# Fitting a minibinder to Anae109_0095

The surface this binder covers runs along a helix and the neighboring loops and strand of Anae109_0095, a nucleotide-binding protein from Anaeromyxobacter. It mixes charged side chains with hydrophobic ones, and the binder, a 79-residue miniprotein, meets it with two helices. Every structure and binding outcome here is a computed prediction, not a laboratory measurement.

Target sequence: MPSFDVVSELNLMEVENAFNQARKEILQRFDFKGTSTDLERDKDENVVVKAGSEGRAEAALQVLMEKLAKRGVPLEGLDPQKLEPASGGSVRQLVKLKRGLKQEDAKRIVALMKESGLKVQAAIQGEAVRISGKKKDDLQAAMQAIRTGGLGVPLQFQNFRE

Starting binder: EEEEEEEERYRRREEFYEMYYERYRRFFRAFMEEFERLKEQGADSESFQYLLLYYREQFRRFTEEFEREFERFEEKMRQ

Predicted structure:
Amino acid sequence: MPSFDVVSELNLMEVENAFNQARKEILQRFDFKGTSTDLERDKDENVVVKAGSEGRAEAALQVLMEKLAKRGVPLEGLDPQKLEPASGGSVRQLVKLKRGLKQEDAKRIVALMKESGLKVQAAIQGEAVRISGKKKDDLQAAMQAIRTGGLGVPLQFQNFRE
Amino acid sequence: EEEEEEEERYRRREEFYEMYYERYRRFFRAFMEEFERLKEQGADSESFQYLLLYYREQFRRFTEEFEREFERFEEKMRQ
């Protein structure tokens, strides 16, 4: 039966490269030099912004966003959290990089397929959703509906089967 | 006396940076409001690229102007 998978993949190598470039600029730029401004990675592939002030934290985030974009990392998956106070009067900000379809994203895709009236089946498979159907025209229409469904995460269609 | 002059230079430098970041924060806030609006609208990647391109040039100009002002400030403090 014809099928394809919907995924939300992030090129982790390009993310790491952008992160390193952003850290390099922060260490060298005159307005960060000699401050406690830095970027860290956490175990969940997020970025943590640390700075001595809100202004420097925001500037560091802007540098990160520029490097991500320059490396072709889709920014629609970037999810900066609330800026939080930290020890010694510093600030901290968690920056999530959404990857993989979360359960709510996957459920939204399933709902879109039901709402579409297309003769397709949608099955959640880990961090992907498999769409299957008898007619290629129905699969193509399903892809279009998913592309325009406003999920707010980058999407890729892959693993096409006949 | 030397200590007092060094603390005054430090204080004046921090005032200069504070002025820079006050202006920067307003600018960055405007950028982030547009970024979040695009996310809420489910905008495509091209819309995010346009937004980033526009603000990148504005951030670059702002930073370069501040660097020049800071260099002038540092030169005056050496005199």

Each trial makes substitutions in the incumbent, the best binder so far, and is judged against it.

## Leu52Tyr

Q: Any binding benefit from Leu52Tyr?

A: Yes, a predicted benefit. On the binder's second helix, tyrosine keeps leucine's contacts with target Ala69 and Leu75 and also reaches Glu66. That added coverage may help, as may new salt bridges from binder Arg29 to target Glu54 and Glu58. This becomes the incumbent.

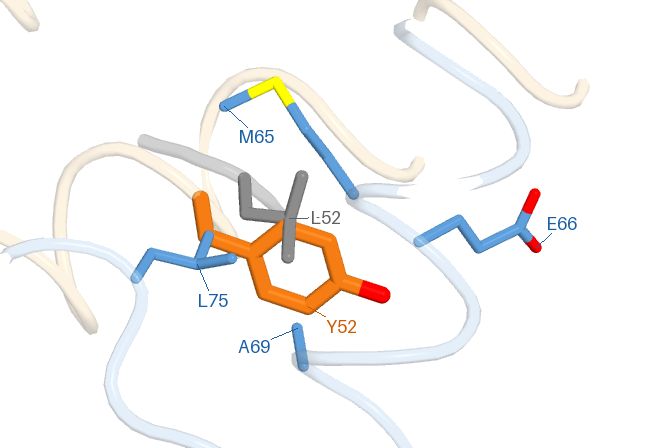
Leu52Tyr near target Glu66, Ala69 and Leu75, with the old side chain gray, the new one orange and target residues blue. Throughout, dashed lines are the polar contacts of just the one model drawn; the text follows the consensus of the predictions, so the two can differ.

## Phe48Leu/Phe70His

Q: What is Phe48Leu/Phe70His likely to do to binding?

A: Likely diminish it. These second-helix positions still touch target Glu76 and Phe30, respectively, but binder Tyr17 and Lys39 lose hydrogen bonds to the target backbone. Polar histidine may suit Phe30 less well, though neither substitution is tested alone.

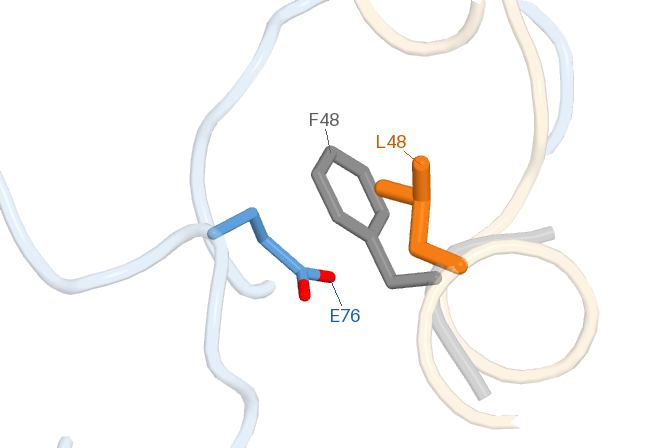
Phe48Leu beside target Glu76.

## Phe28Asp/Ser45Tyr

Q: Any binding penalty from Phe28Asp/Ser45Tyr?

A: Yes, a large predicted penalty, with no reliable placement of the binder. Phe28, on its first helix, had rested against target Glu58, Leu61 and Gln62, while binder Ser45 hydrogen-bonded to target Glu76. Trading a ring for an acid near a glutamate could hurt, as could crowding the serine's site.

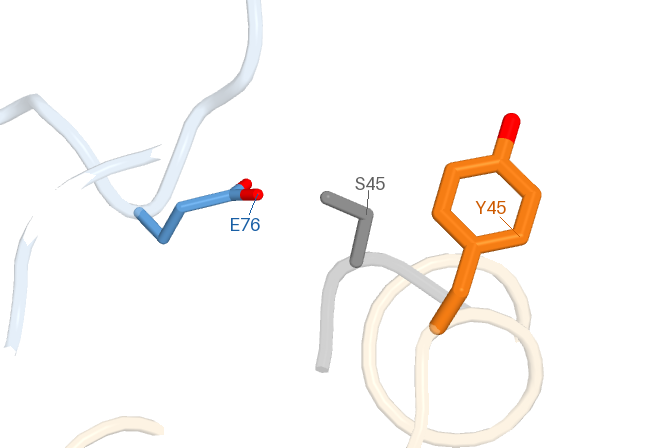
Ser45Tyr near target Glu76, with the variant overlaid on the earlier pose.

## Glu14Met

Q: Does binding gain anything from Glu14Met?

A: No, it is a major predicted liability. This first-helix glutamate formed a salt bridge with target Arg56, whereas methionine lies against target Phe30. Binder Glu18 picks up the bridge, but binder Tyr17 loses its hydrogen bond to Phe30's backbone, suggesting an unfavorable rearrangement.

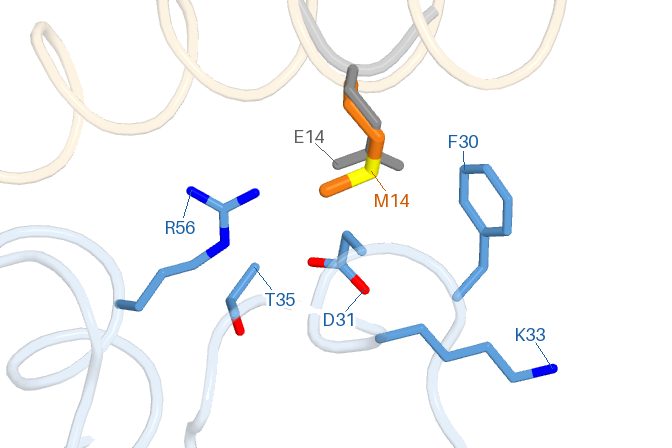
Glu14Met near target Phe30, Asp31 and Arg56, with the old binder overlaid on the new pose.

## Phe27Ile/Glu67Gln

Q: How is Phe27Ile/Glu67Gln likely to affect binding?

A: It is expected to enhance it. Binder position 27 has no consistent target contact before or after, and position 67 stays against target Phe30. A neutral amide may suit that ring better than an acid, but the contacts don't explain the gain. Both substitutions carry forward.

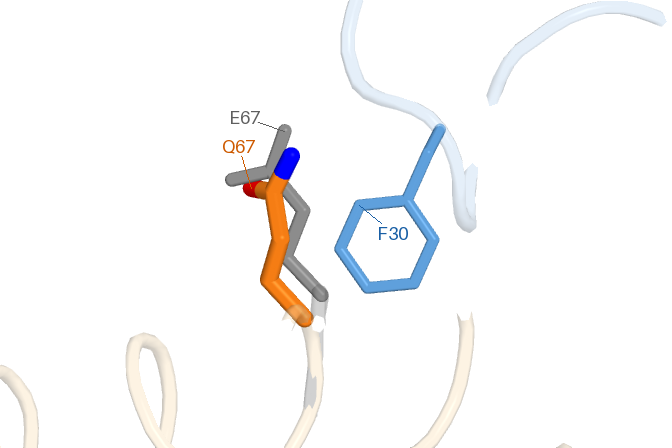
Glu67Gln beside target Phe30.

## Tyr21Met/Phe48His

Q: Does Tyr21Met/Phe48His cost any binding?

A: Yes, heavily in the prediction, which leaves the binder's position uncertain. Binder Tyr21 had hydrogen-bonded to target Asp31 and touched Arg56, and binder Phe48 had leaned on target Glu76. Losing either broad ring could be responsible.

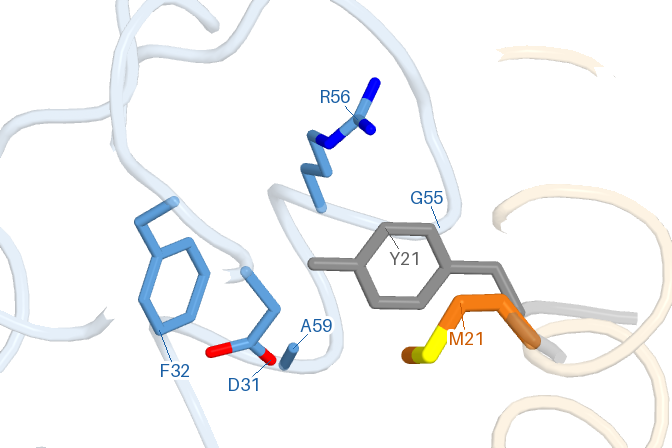
Tyr21Met near target Asp31, Gly55 and Arg56.

## Phe70Leu

Q: Any benefit from Phe70Leu?

A: None; predicted binding falls sharply. Leucine fails to hold the contact phenylalanine made with target Phe30, and binder Tyr17 and Phe66 also lose interactions with that loop. The ring probably offers a reach and flat face that hydrophobicity alone cannot replace.

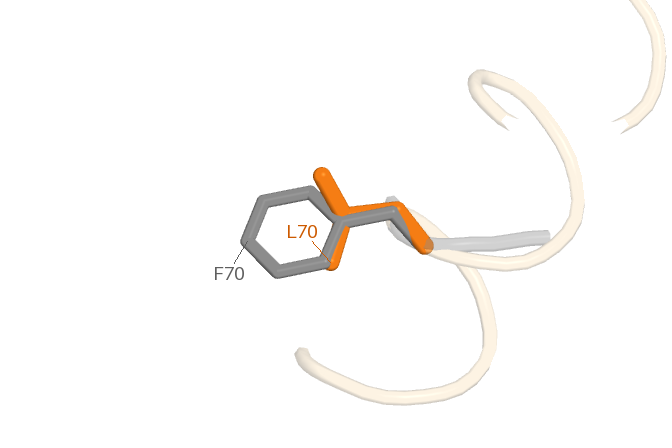
Phe70Leu with the old binder overlaid on the new pose and no target residue close enough to draw.

## Glu18Leu/Met32Ala

Q: What should Glu18Leu/Met32Ala do to binding?

A: Likely diminish it greatly. Binder position 18 has no lasting target contact in either form, while alanine at 32 gives up methionine's contact with target Met65. That lost hydrophobic packing is a plausible, though unisolated, cause.

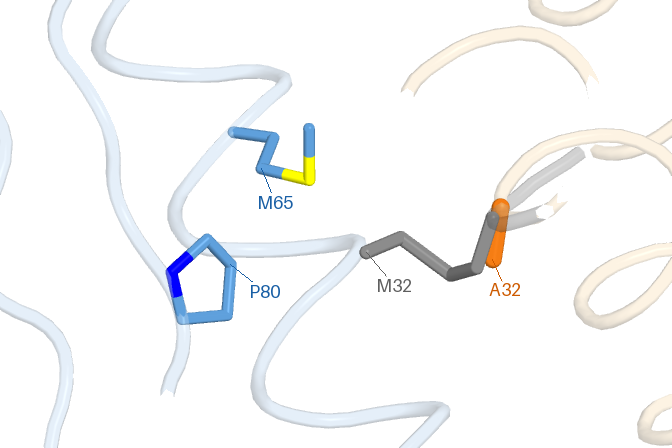
Met32Ala near target Met65 and Pro80.

## Tyr21Leu/Gly42Leu

Q: Any penalty from Tyr21Leu/Gly42Leu?

A: Yes, a severe predicted one, and no dependable pose emerges. Leucine cannot reproduce binder Tyr21's flat ring or its hydrogen bond to target Asp31. Gly42, in the binder's loop, only grazed target residues 150–152, but a side chain there could crowd them or strain the turn.

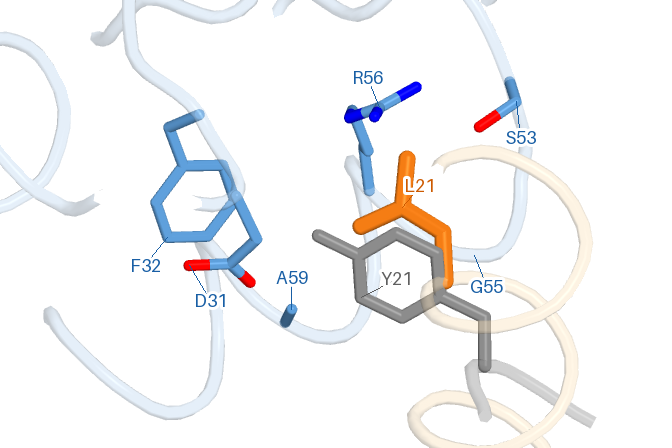
Tyr21Leu near target Asp31, Gly55 and Arg56, with the variant overlaid on the earlier pose.

## Tyr21Phe/Tyr24His

Q: Does Tyr21Phe/Tyr24His benefit binding?

A: No benefit and no harm are predicted, so the incumbent stays. Binder Phe21 lets go of target Asp31 but lies against Gly55, Arg56 and Ala59, while binder Tyr20 gains a hydrogen bond to Asp31. Binder His24 retains contact with target Ala59 and Gln62. Keeping rings at both positions may be enough.

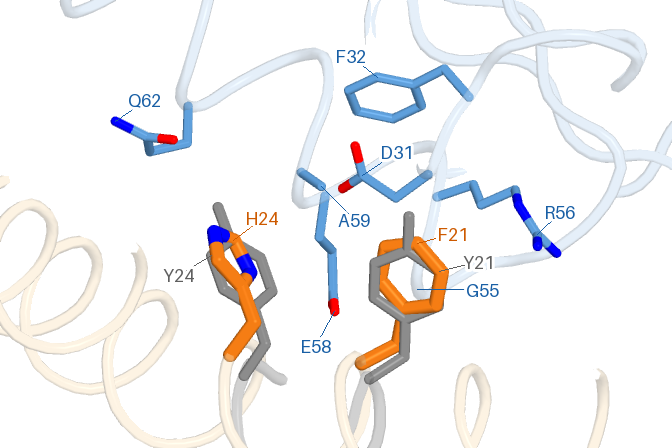
Tyr21Phe/Tyr24His near target Asp31, Arg56, Ala59 and Gln62.

## Phe28Lys

Q: What is the likely effect of Phe28Lys?

A: Much weaker predicted binding, without a trustworthy pose. Lysine might seem a match for target Glu58, but the phenylalanine also covered Leu61 and Gln62. This site appears to need an uncharged ring, consistent with the earlier aspartate variant.

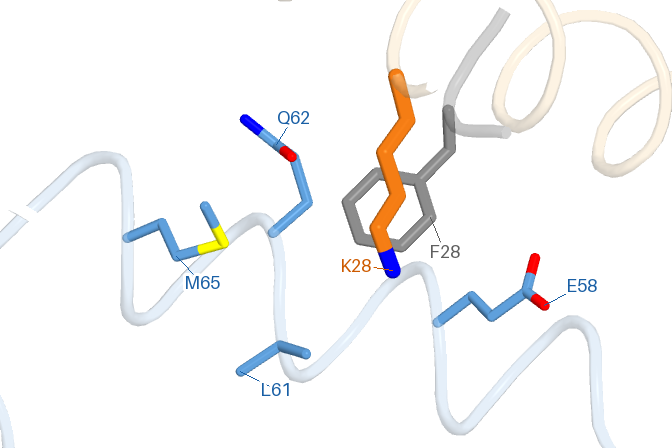
Phe28Lys near target Glu58, Leu61 and Gln62.

## Phe48Leu/Tyr52Val

Q: Any binding penalty from Phe48Leu/Tyr52Val?

A: None; it is a predicted bonus. Binder Leu48 touches target Leu75 as well as Glu76, and binder Val52 trades target Glu66 for Met65 while keeping Ala69 and Leu75. Binder Phe35 also reaches target Leu78. The smaller pair may nestle better into this hydrophobic patch, so the fit at 52 seems to depend on more than size. Both join the incumbent.

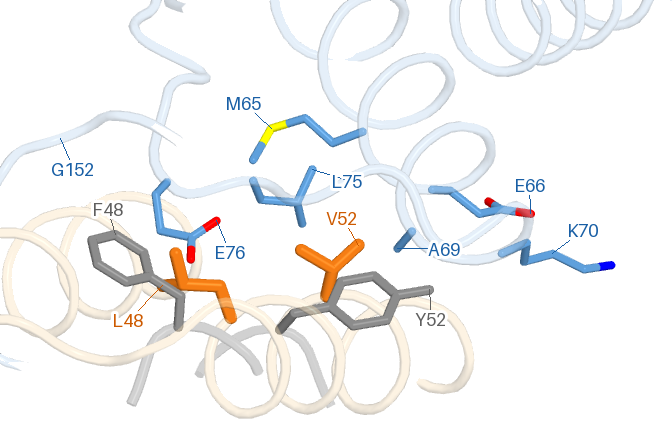
Phe48Leu/Tyr52Val near target Met65, Ala69, Leu75 and Glu76.

## Tyr20Phe

Q: Any gain from Tyr20Phe?

A: Neither gain nor harm is predicted. This first-helix tyrosine only brushes target Asp31, and phenylalanine makes no persistent contact, so there seems little to lose. Tyrosine stays.

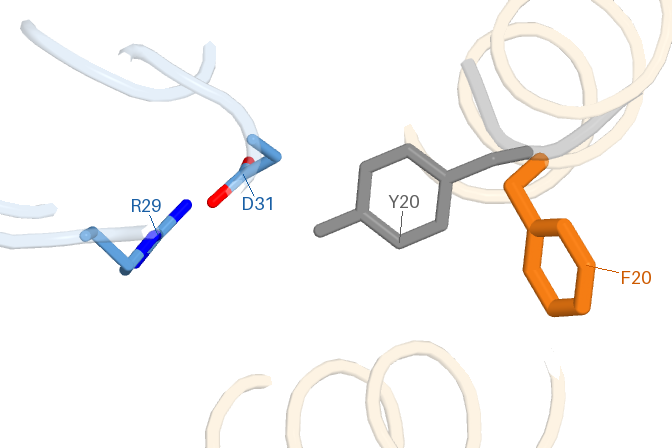
Tyr20Phe near target Arg29 and Asp31.

## Lys39Tyr

Q: What is Lys39Tyr likely to do?

A: Likely weaken binding drastically, leaving the pose unresolved. From the binder's first helix, lysine had hydrogen-bonded to the backbone of target Leu78. A rigid ring probably cannot stand in for that flexible, amine-tipped chain.

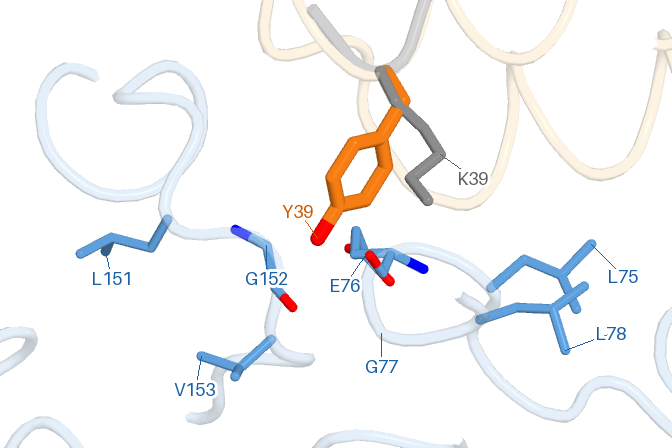
Lys39Tyr near target Glu76 and Leu78, with the variant overlaid on the earlier pose.

## Tyr24Val/Ser45Asn/Leu48Phe

Q: Is there a cost to Tyr24Val/Ser45Asn/Leu48Phe?

A: Yes, a large predicted cost. Binder Val24 still touches target Ala59, but Asn45 loses a backbone hydrogen bond with target Glu76, and Phe48 loses target Leu75. Binder Val52, Leu53 and Arg56 shed contacts too. Extra bulk may lift the second helix away, though the three substitutions cannot be separated.

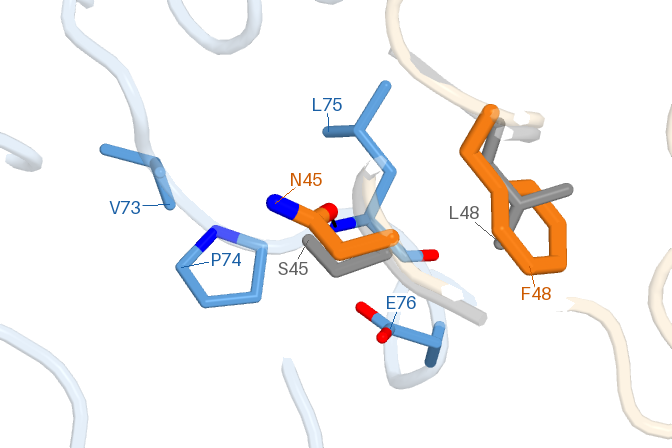
Ser45Asn/Leu48Phe near target Pro74, Leu75 and Glu76.

## Tyr17Phe/Glu18Asp/Arg56Gly

Q: Any binding benefit from Tyr17Phe/Glu18Asp/Arg56Gly?

A: Yes, a predicted benefit. Binder Phe17 settles against target Phe30 and Asp31, where tyrosine had only glancing contacts, and binder Tyr20 and Thr63 also meet Phe30. Binder position 18 still lacks a stable contact. Glycine at binder position 56 sacrifices a salt bridge with target Glu66 but removes a positive charge near target Lys70. Better packing or less repulsion could explain the gain, and all three carry forward.

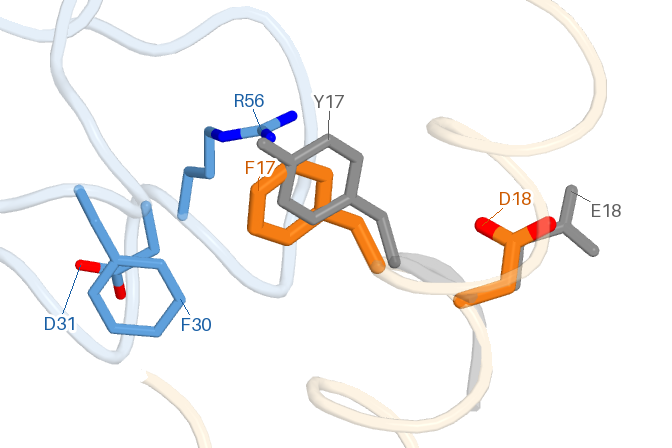
Tyr17Phe/Glu18Asp near target Phe30, Asp31 and Arg56.

## Tyr24Trp/Arg25His

Q: What is Tyr24Trp/Arg25His likely to do to binding?

A: Likely nothing, and neither is kept. Binder Trp24 covers target Ala59 and Gln62 without tyrosine's hydrogen bond. Binder His25 replaces salt bridges to target Glu54 and Glu58 with a hydrogen bond to Glu58, suggesting those bridges are dispensable here.

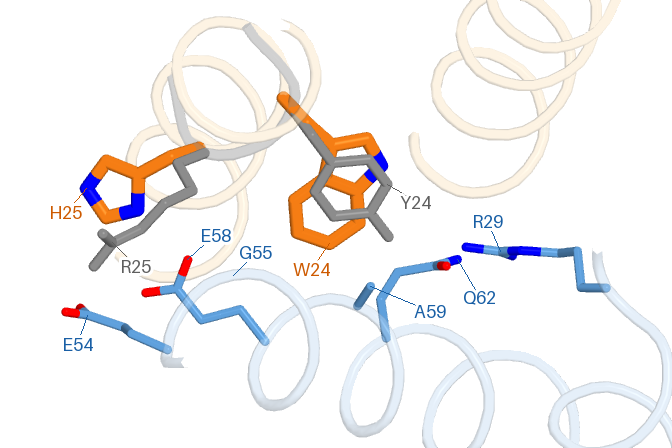
Tyr24Trp/Arg25His near target Glu54, Glu58, Ala59 and Gln62.

## Tyr21Phe/Phe28Tyr/Thr63His

Q: Any binding penalty from Tyr21Phe/Phe28Tyr/Thr63His?

A: None predicted, and no bonus either, so the incumbent stands. Binder Phe21 stays against target Gly55 and Arg56, although it and binder Tyr20 lose their hydrogen bonds to target Asp31. Binder Tyr28 keeps target Glu58 and Gln62 but not Leu61, and binder His63 retains target Arg29 and Phe30. Rings seem to matter more here than those hydrogen bonds.

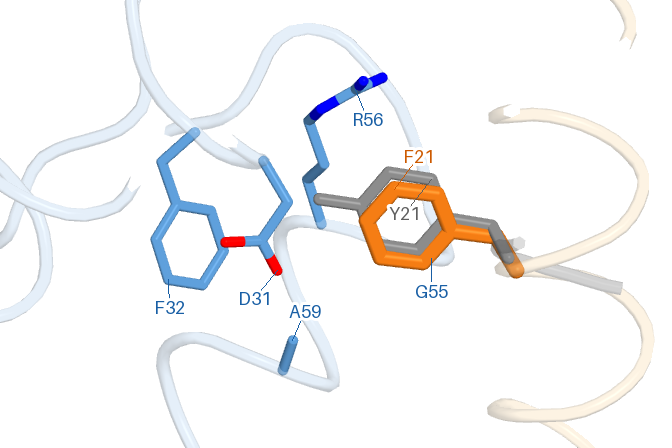
Tyr21Phe near target Asp31, Gly55 and Arg56.

## What this target wants

The best design combines Tyr17Phe/Glu18Asp/Phe27Ile/Phe48Leu/Leu52Val/Arg56Gly/Glu67Gln. It is predicted to bind far better than the start, with a confidently modelled interface.

Final binder: EEEEEEEERYRRREEFFDMYYERYRRIFRAFMEEFERLKEQGADSESLQYLVLYYGEQFRRFTEEFQREFERFEEKMRQ

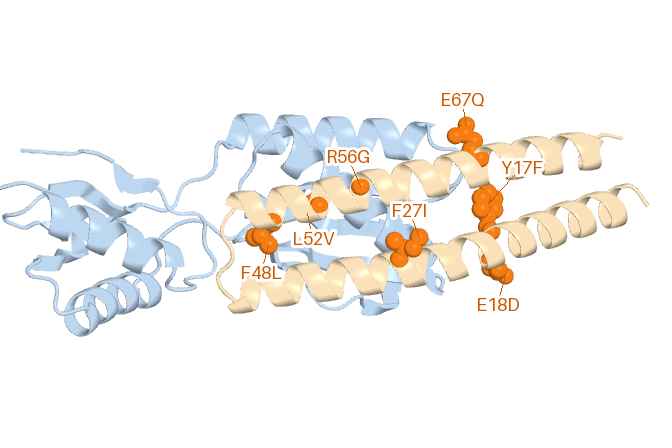
The final complex, with the target pale blue, the binder pale orange and side chains that differ from the start as orange spheres.

The predictions favor aromatic rings at binder positions 17 and 70 against target Phe30, with neutral Gln67 alongside. They also favor rings at 21, over target Gly55 and Arg56, and at 28, against target Glu58 and Gln62. Either phenylalanine or tyrosine appears workable at those two sites.

Around target Met65, Ala69 and Leu75, they favor hydrophobic side chains: binder Phe31, Met32 and Phe35, plus the compact Leu48/Val52 pair. Small Ser45 and flexible Lys39 on the binder supply hydrogen bonds to target Glu76 and Leu78. Binder positions 20, 24 and 25 look more forgiving.

The clearest things to avoid, each predicted to hurt on its own, are lysine at binder position 28, leucine at 70, tyrosine at 39 and methionine in place of Glu14. Combined substitutions also caution against losing the ring at 21, trimming Met32 or enlarging Ser45.